# Designing a minibinder for a Geotrichum candidum SCP2 domain-containing protein

Target sequence: MPLATEGLPSTASFDNVHLVLQSAENRAQVIKDTAAIATFVITNKDKSITASYTVDFKNEGTVKLGEYEGKEEDVDITLYLSDESFNDLATDKTSAKWLIFTGKLKTKGSILKGRTVEAALKWARGKHEELIKNGGGVDAGAAATAVPATV

Starting binder sequence: MSERERRARRAFRRAVRRISRELAREVLRRLGLPPPPELEERVERLIERFLIELFDDDSEEFVRRVEGRKARDGLQNFYQNIVEYVRERL

Predicted structure:
């Protein structure tokens, strides 16, 4: 059920994206604005763990563990980066262009489509923050006044 | 546009042109292609487009980084991204 890979903490971001995409409205929006399929290949520091994630923001509006299930030539861009670098990207500590410049991100395919995918992930992070704020803002205040020993 | 902004944009364009010219032969070599002048010029223009597409909105930071002595530490992966871009468009 969870998409996150043990040993690759940054991949928890894909669970957040997945949650946002449970809304048909959000799926339609991301398809309209992105129109791209991308695969992320994420590796830990000593290269003992590698996981791939495919976002289909062209047809389905989905994120899935693994390579694209359709034709490989339909993948617009593949992005290779470390867990640390993906975490920096996912938390806005850097951008894809500077990871490319420093050699921490290798790409195969369309850089232009990669930029639209990056924008989509940033949009999804904002949507996820809205979900937490709306569900947690008032309830979080009430939860903070609850006696912790009774949970 | 301010005088400072004009200077910064000129510096960016100069850096992009210099780097694209410096890299064109190496990119052709990595593609396994001979360097006749017209092909080298086409590759130079493609590298310029690549750099502008990526860095036009962050031009001062780009200039600062390419003038640093350690700008080439990640060079092998940077070349790979450039070679891929050029190969798809030749």

All structures and outcomes here are computed, with the effects of sequence changes inferred from modelling rather than measured.

## Binder helices 3 and 4

Step 1. What happens with p.Arg65His in binder helix 3 and p.Glu88Ile in helix 4?

Prediction: Affinity decreases, and the starting sequence remains the working design. Histidine, like arginine, lies against target Trp98 and Phe101. Isoleucine gives up glutamate's hydrogen bond to the backbone of target Gly109 and finds no lasting partner. Binder Leu54 also leaves target Ile100, and binder Asp58 stops packing on target Trp98. Either replacement could be responsible.

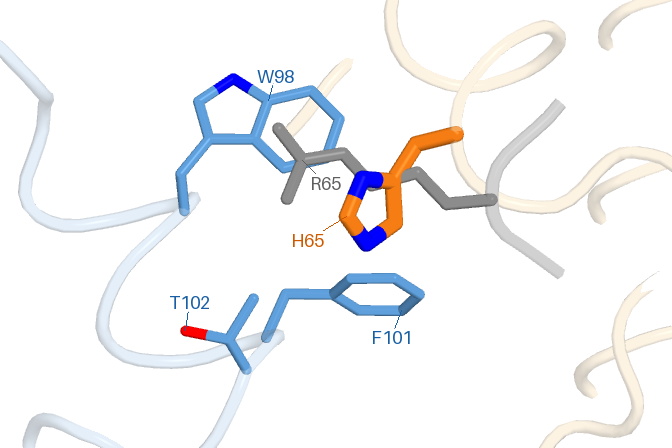
Binder p.Arg65His beside target Trp98, Phe101 and Thr102, with the old side chain gray, the new one orange and target residues blue. Dashes in these pictures mark polar contacts in a single prediction; the text goes by what most predictions agree on, which may be fewer bonds.

Step 2. How do p.Val66Asn in helix 3 and p.Glu88Arg fare?

Prediction: The pair decreases affinity and is set aside. Asparagine keeps valine's contact with target Phe101, but its polar amide probably suits that ring less well, and binder Arg65 loses touch with the same ring. Binder Arg88 only grazes target Gly109 and Ser110, without the earlier hydrogen bond.

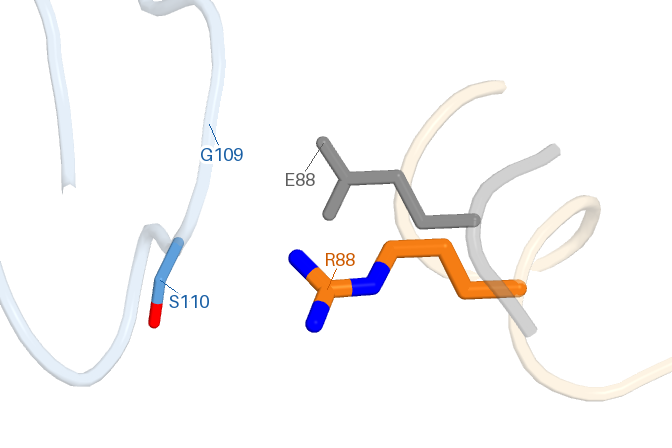
Binder p.Glu88Arg near target Gly109 and Ser110.

## Binder helix 2, its loop and the end of helix 4

Step 3. What follows from p.Phe50Tyr and p.Leu54Asn, both in helix 2?

Prediction: Affinity decreases sharply, so neither is kept. In the working design, Phe50 rests on target Ile111, and Leu54 on target Lys97 and Ile100. The variant has no reliable modelled placement on the target. Both replacements bring polar groups to a hydrophobic patch, where shedding their water would plausibly be costly.

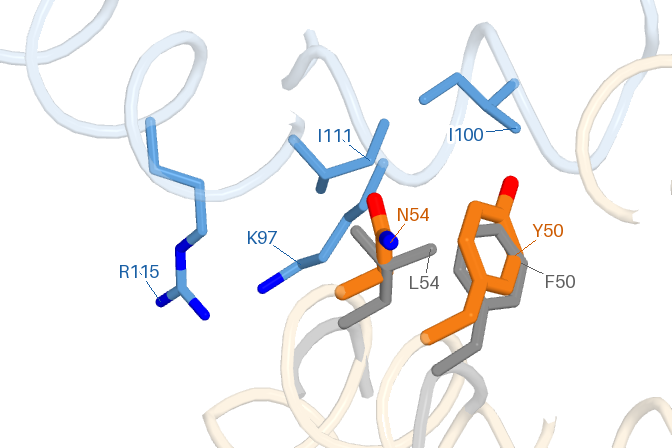
Binder p.Leu54Asn and p.Phe50Tyr with target Lys97, Ile100, Ile111 and Arg115.

Step 4. What about p.Leu54Arg with p.Asp57Pro, in the loop after helix 2?

Prediction: There is a large decrease in affinity, and the working design stands. How this variant would sit on the target is uncertain. Arginine puts a positive charge where leucine packed against target Lys97 and Ile100. Proline removes aspartate's salt bridges to target Lys97 and Arg115 and restricts the loop. Either could be damaging beside these basic residues.

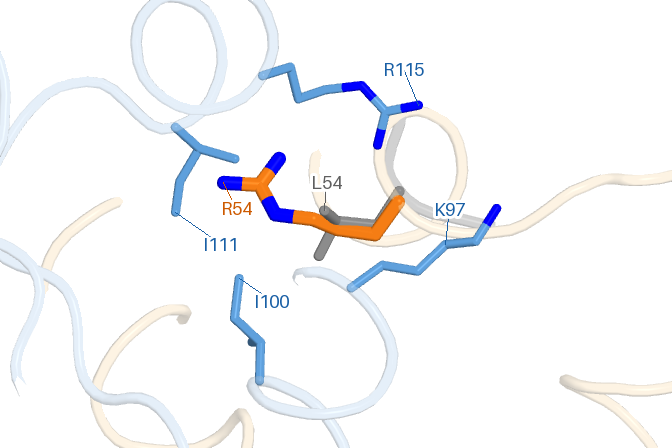
Binder p.Leu54Arg, laid onto the earlier design's pose, with target Lys97, Ile100, Ile111 and Arg115.

Step 5. What do p.Glu84Tyr and p.Glu88Tyr do near the end of helix 4?

Prediction: Affinity is essentially unchanged, and the pair is not adopted. Tyr84 leans on target Lys108 as glutamate did. Tyr88 loses the hydrogen bond to target Gly109 and just brushes Lys108. That bond therefore looks dispensable, which cautions against blaming it alone for steps 1 and 2.

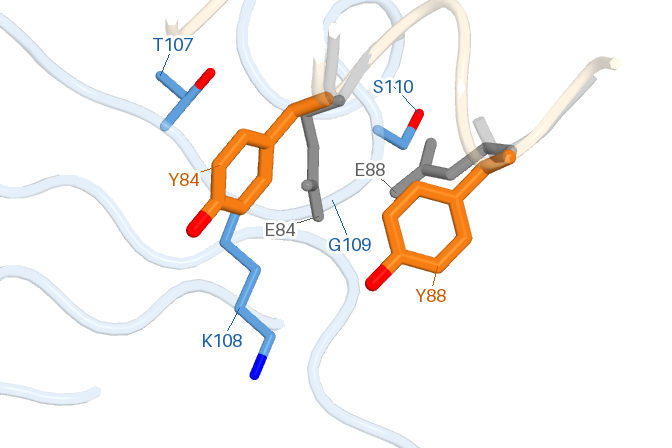
Binder p.Glu84Tyr and p.Glu88Tyr beside target Thr107, Lys108, Gly109 and Ser110.

Step 6. What is the effect of p.Leu54Ile alone?

Prediction: Affinity increases, making this the working design. Isoleucine still packs on target Lys97, trades Ile100 for Leu112 and adds a backbone hydrogen bond to Lys97. Binder Asn77 now lies against target Ile100 and hydrogen-bonds to the backbone of Ile100 and Phe101. Some contacts lapse, including binder Asp57's salt bridge to target Arg115 and binder Phe62's packing on target Phe101. With size and hydrophobicity preserved, branching closer to the backbone may simply seat the helices better.

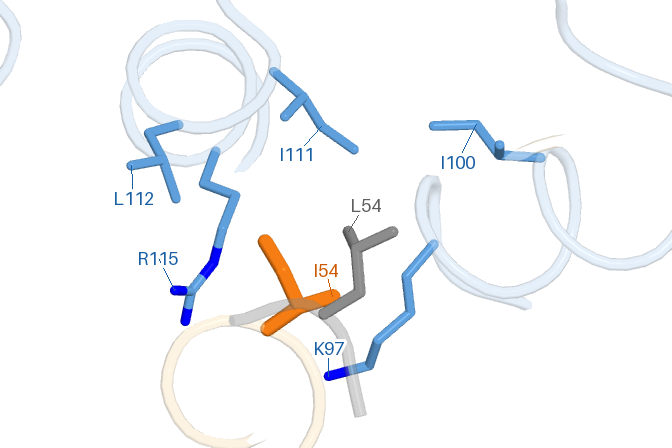
Binder p.Leu54Ile among target Lys97, Ile100, Ile111, Leu112 and Arg115.

Step 7. How does the design respond to p.Ile54Val and p.Asp57Gly?

Prediction: Affinity decreases, so Ile54 and Asp57 stay. The binder shifts, with the smaller valine meeting target Lys97, Ile100 and Ile111 instead of Lys97 and Leu112. Glycine cannot form the salt bridge to Lys97 and hardly reaches target Arg115. Binder Asn77 loses its new hydrogen bonds. Reduced bulk, lost charge and a looser loop may all contribute.

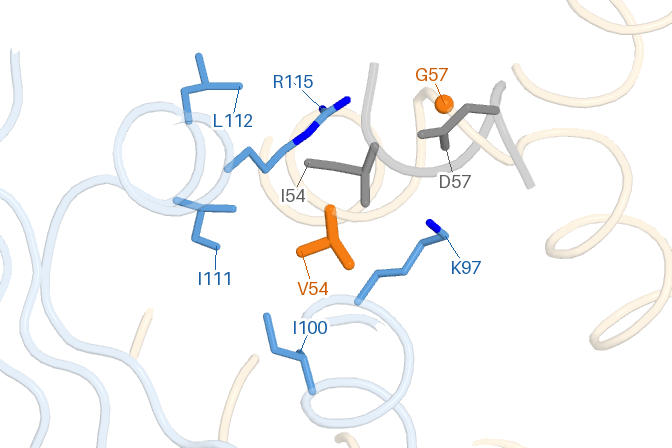
Binder p.Ile54Val and p.Asp57Gly with target Lys97, Ile100, Ile111, Leu112 and Arg115.

Step 8. What comes of p.Glu53Arg in helix 2 together with p.Glu88Gln?

Prediction: Together they increase affinity, and both enter the working design. Arg53 keeps glutamate's packing on target Leu112 but loses its salt bridge and backbone hydrogen bond to target Arg115. Binder Asp57 regains its own salt bridge to Arg115, perhaps because a competing acid is gone, while binder Ile54 loses its hydrogen bond to target Lys97. Position 88 now has no stable target contact as either residue, but its share in the gain cannot be separated.

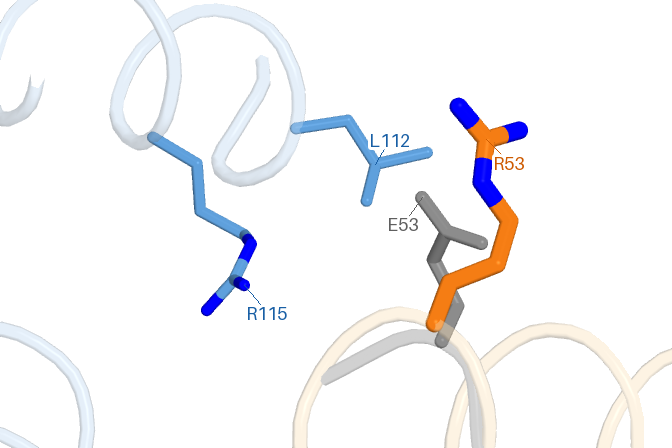
Binder p.Glu53Arg beside target Leu112 and Arg115.

## The Phe101 patch and the binder's outlying positions

Step 9. What does p.Phe78Leu do in helix 4?

Prediction: Affinity decreases steeply, and Phe78 is retained. Its ring spans target Lys97, Ile100, Phe101 and Ile111. Leucine reaches only Ile100 and Phe101, though it adds a hydrogen bond between its backbone and that of Phe101. Binder Ile54 picks up target Ile100 and Ile111, while binder Arg53 leaves target Leu112 and binder Asn77 loses its hydrogen bond to target Phe101. In this sequence, the rearrangement apparently fails to make up for the ring's reach.

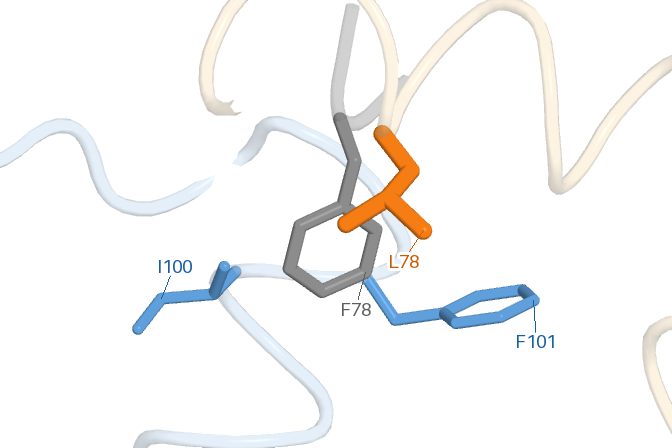
Binder p.Phe78Leu by target Ile100 and Phe101, with the old binder laid onto the new pose.

Step 10. What happens with p.Glu40Ile in helix 2 and p.Tyr79Phe in helix 4?

Prediction: An increase in affinity makes this variant the working design. Neither position holds a target contact before or after. Elsewhere, binder Ile54 gains packing on target Ile111, binder Phe62 on target Trp98 and binder Asn77 on target Phe101, while binder Leu75 leaves Phe101. The more hydrophobic side chains might adjust the binder's own packing, but the contacts do not establish a cause.

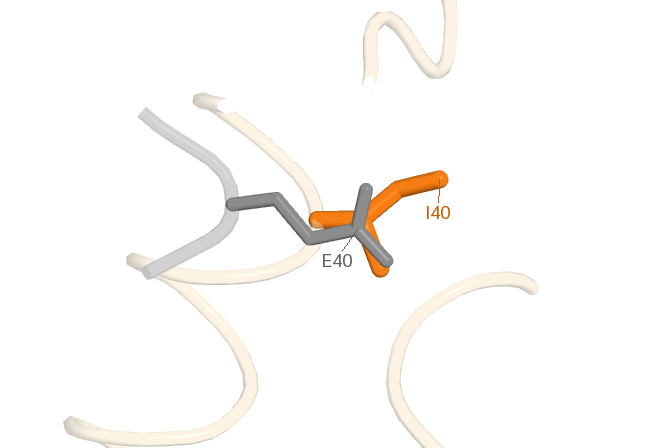
Binder p.Glu40Ile, with no target residue close enough to be drawn.

Step 11. How does p.Arg30Glu in helix 1 fare?

Prediction: Affinity holds about level, and Arg30 stays. Neither side chain engages the target, which probably explains why reversing the charge matters little. Binder Ile54 loses its packing on target Ile111 without evident cost.

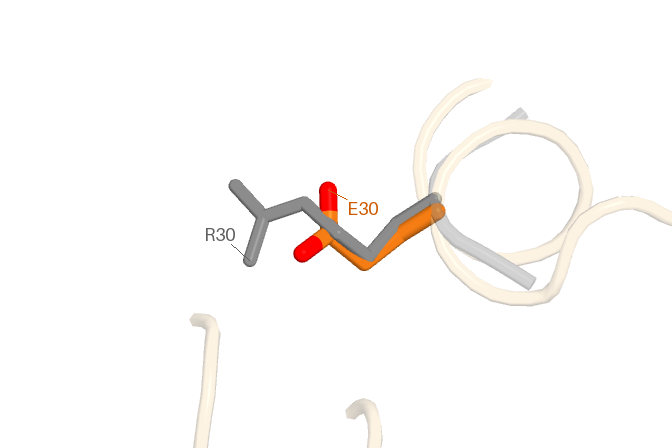
Binder p.Arg30Glu, with no target residue near enough to show.

Step 12. What about p.Ser2Thr in the N-terminal loop and p.Ala71Gly in helix 4?

Prediction: No real change in affinity results, and neither is carried forward. Position 2 makes no lasting target contact either way. Position 71 only skims target Phe101, with or without alanine's methyl group, so there seems little to lose.

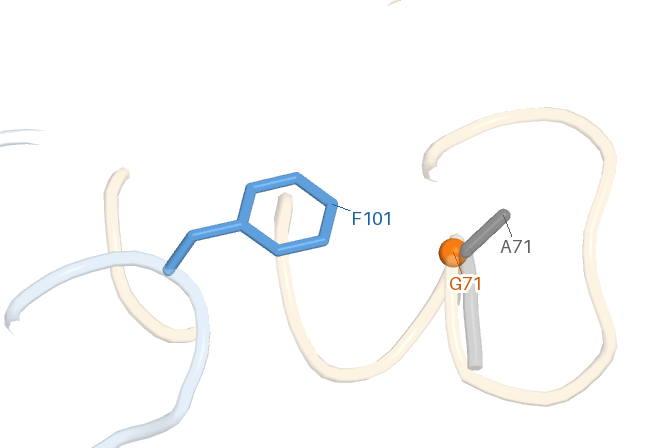
Binder p.Ala71Gly near target Phe101.

Step 13. What follows from p.Asp58Trp, in the loop after helix 2, and p.Phe78Val?

Prediction: Affinity decreases greatly, and both are discarded. Modelling finds no dependable arrangement for the complex. In the working design, Asp58 packs on target Lys97 and Trp98 and hydrogen-bonds to Trp98. Bulky tryptophan cannot accept that bond as aspartate does, and valine is probably too short to cover the hydrophobic patch under Phe78. Their separate effects are unknown.

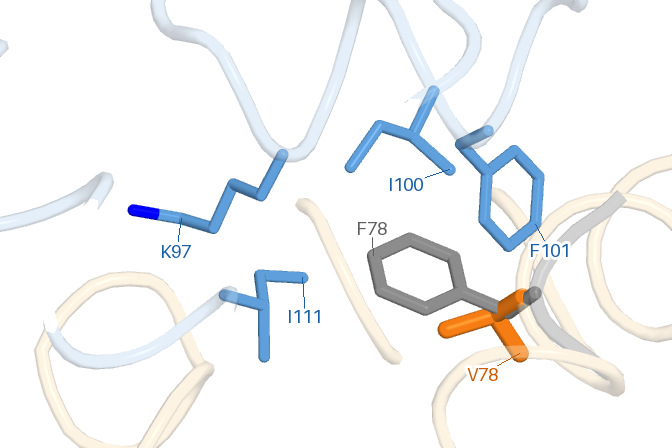
Binder p.Phe78Val, laid onto the earlier design's pose, with target Lys97, Ile100, Phe101 and Ile111.

Step 14. What happens when p.Phe78Leu comes with p.Pro36Thr, in the loop before helix 2?

Prediction: Affinity stays about the same, as does the working design. Position 36 has no regular target partner. Leu78 gives up the ring's broad packing and scarcely touches target Ile100, and binder Ile54 leaves target Ile111. The contacts do not explain the contrast with step 9. Binder Ile40 and Phe79, acquired since, or Thr36 itself may make leucine tolerable.

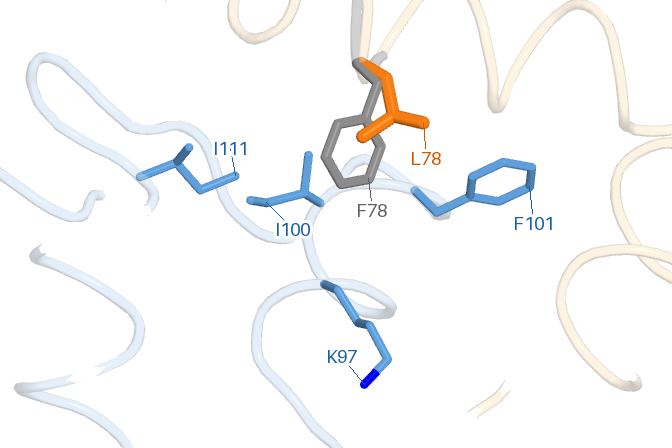
Binder p.Phe78Leu with target Lys97, Ile100, Phe101 and Ile111.

Step 15. What do p.Phe12Met in helix 1 and p.Asp73Glu in helix 4 do?

Prediction: They leave affinity much as it was and are not kept. Position 12 forms no persistent target contact, and either acid at 73 merely grazes target Phe101. Both replacements preserve the general chemistry, which may be all these positions need.

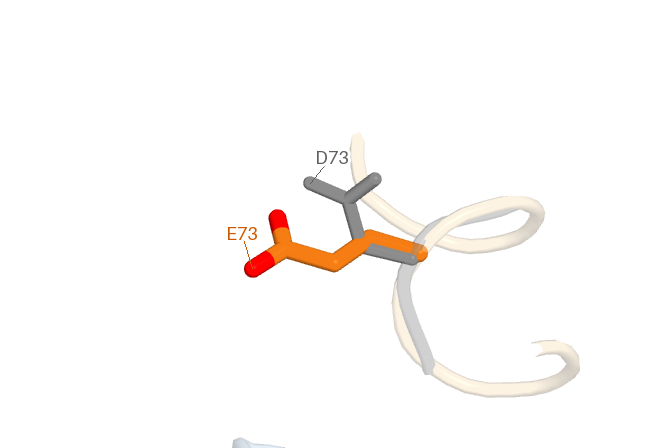
Binder p.Asp73Glu, with no target residue close enough to appear.

Step 16. How does p.Phe78Leu fare alongside p.Tyr85Phe, also in helix 4?

Prediction: Affinity is roughly unchanged, so the working design is retained. Leu78 packs on target Ile100 and Phe101 but misses Lys97 and Ile111, and binder Asp57 loses its salt bridge to target Arg115. Either ring at 85 makes only glancing contact with target Leu112. Leucine is thus tolerated with different partners, suggesting that the background containing Ile40 and Phe79 depends less on the ring at 78.

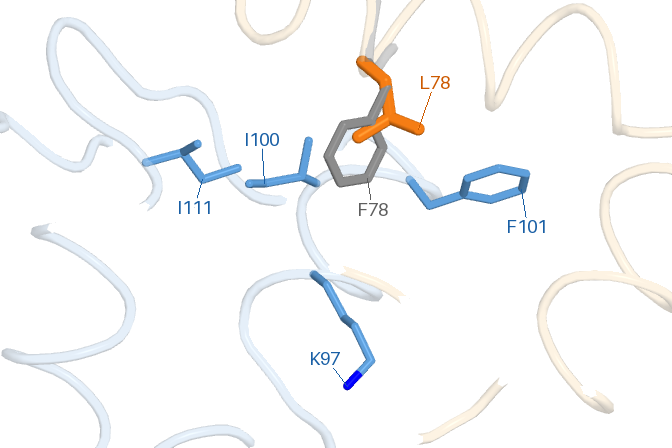
Binder p.Phe78Leu, in the variant with Phe85, beside target Lys97, Ile100, Phe101 and Ile111.

## The whole interface

The best design overall comes from step 10 and carries p.Glu40Ile, p.Glu53Arg, p.Leu54Ile, p.Tyr79Phe and p.Glu88Gln. Its predicted affinity increases greatly over the start, and its interface is modelled with confidence.

Final binder sequence: MSERERRARRAFRRAVRRISRELAREVLRRLGLPPPPELIERVERLIERFLIRIFDDDSEEFVRRVEGRKARDGLQNFFQNIVEYVRQRL

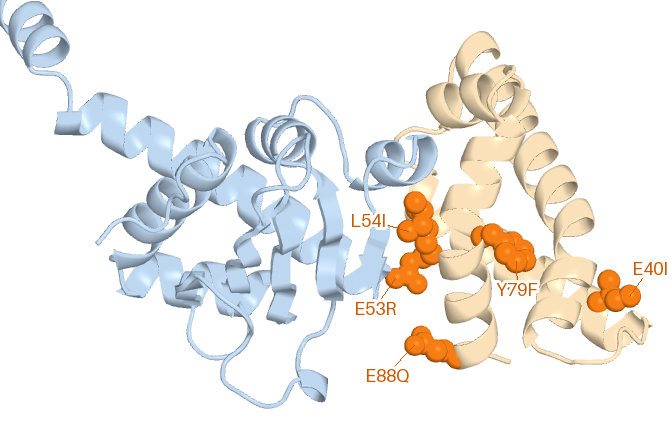
The final complex, with the target pale blue, the binder pale orange and side chains that differ from the start as orange spheres.

What does this target want from a binder?

The predictions favor hydrophobic cover for target Ile100, Phe101, Ile111 and the carbon chain of Lys97, supplied by binder Phe50, Ile54 and Phe78. Isoleucine at 54 is the only replacement to increase predicted affinity on its own. Phenylalanine is the safest choice at 78, where leucine is tolerated only in some sequences. Binder Phe55, Glu61, Phe62, Arg65 and Val66 extend the packing across target Trp98 and Phe101.

Around this patch, the predictions favor acidic loop residues: binder Asp57 pairs with target Lys97 and Arg115, and binder Asp58 hydrogen-bonds to target Trp98. The amides of binder Asn77 and Asn81 suit hydrogen bonding to the target's Phe101 backbone and Thr107, respectively, while binder Arg53 rests on target Leu112. Binder Ile40, Phe79 and Gln88 are worth keeping, though they lack direct contacts and their individual value is unknown.

The predictions disfavor added polarity at binder positions 50, 54 and 66, valine at 54 or 78, loss of the loop aspartates and histidine at 65. Each of these warnings comes from a paired replacement, so it applies most firmly to the combination tried.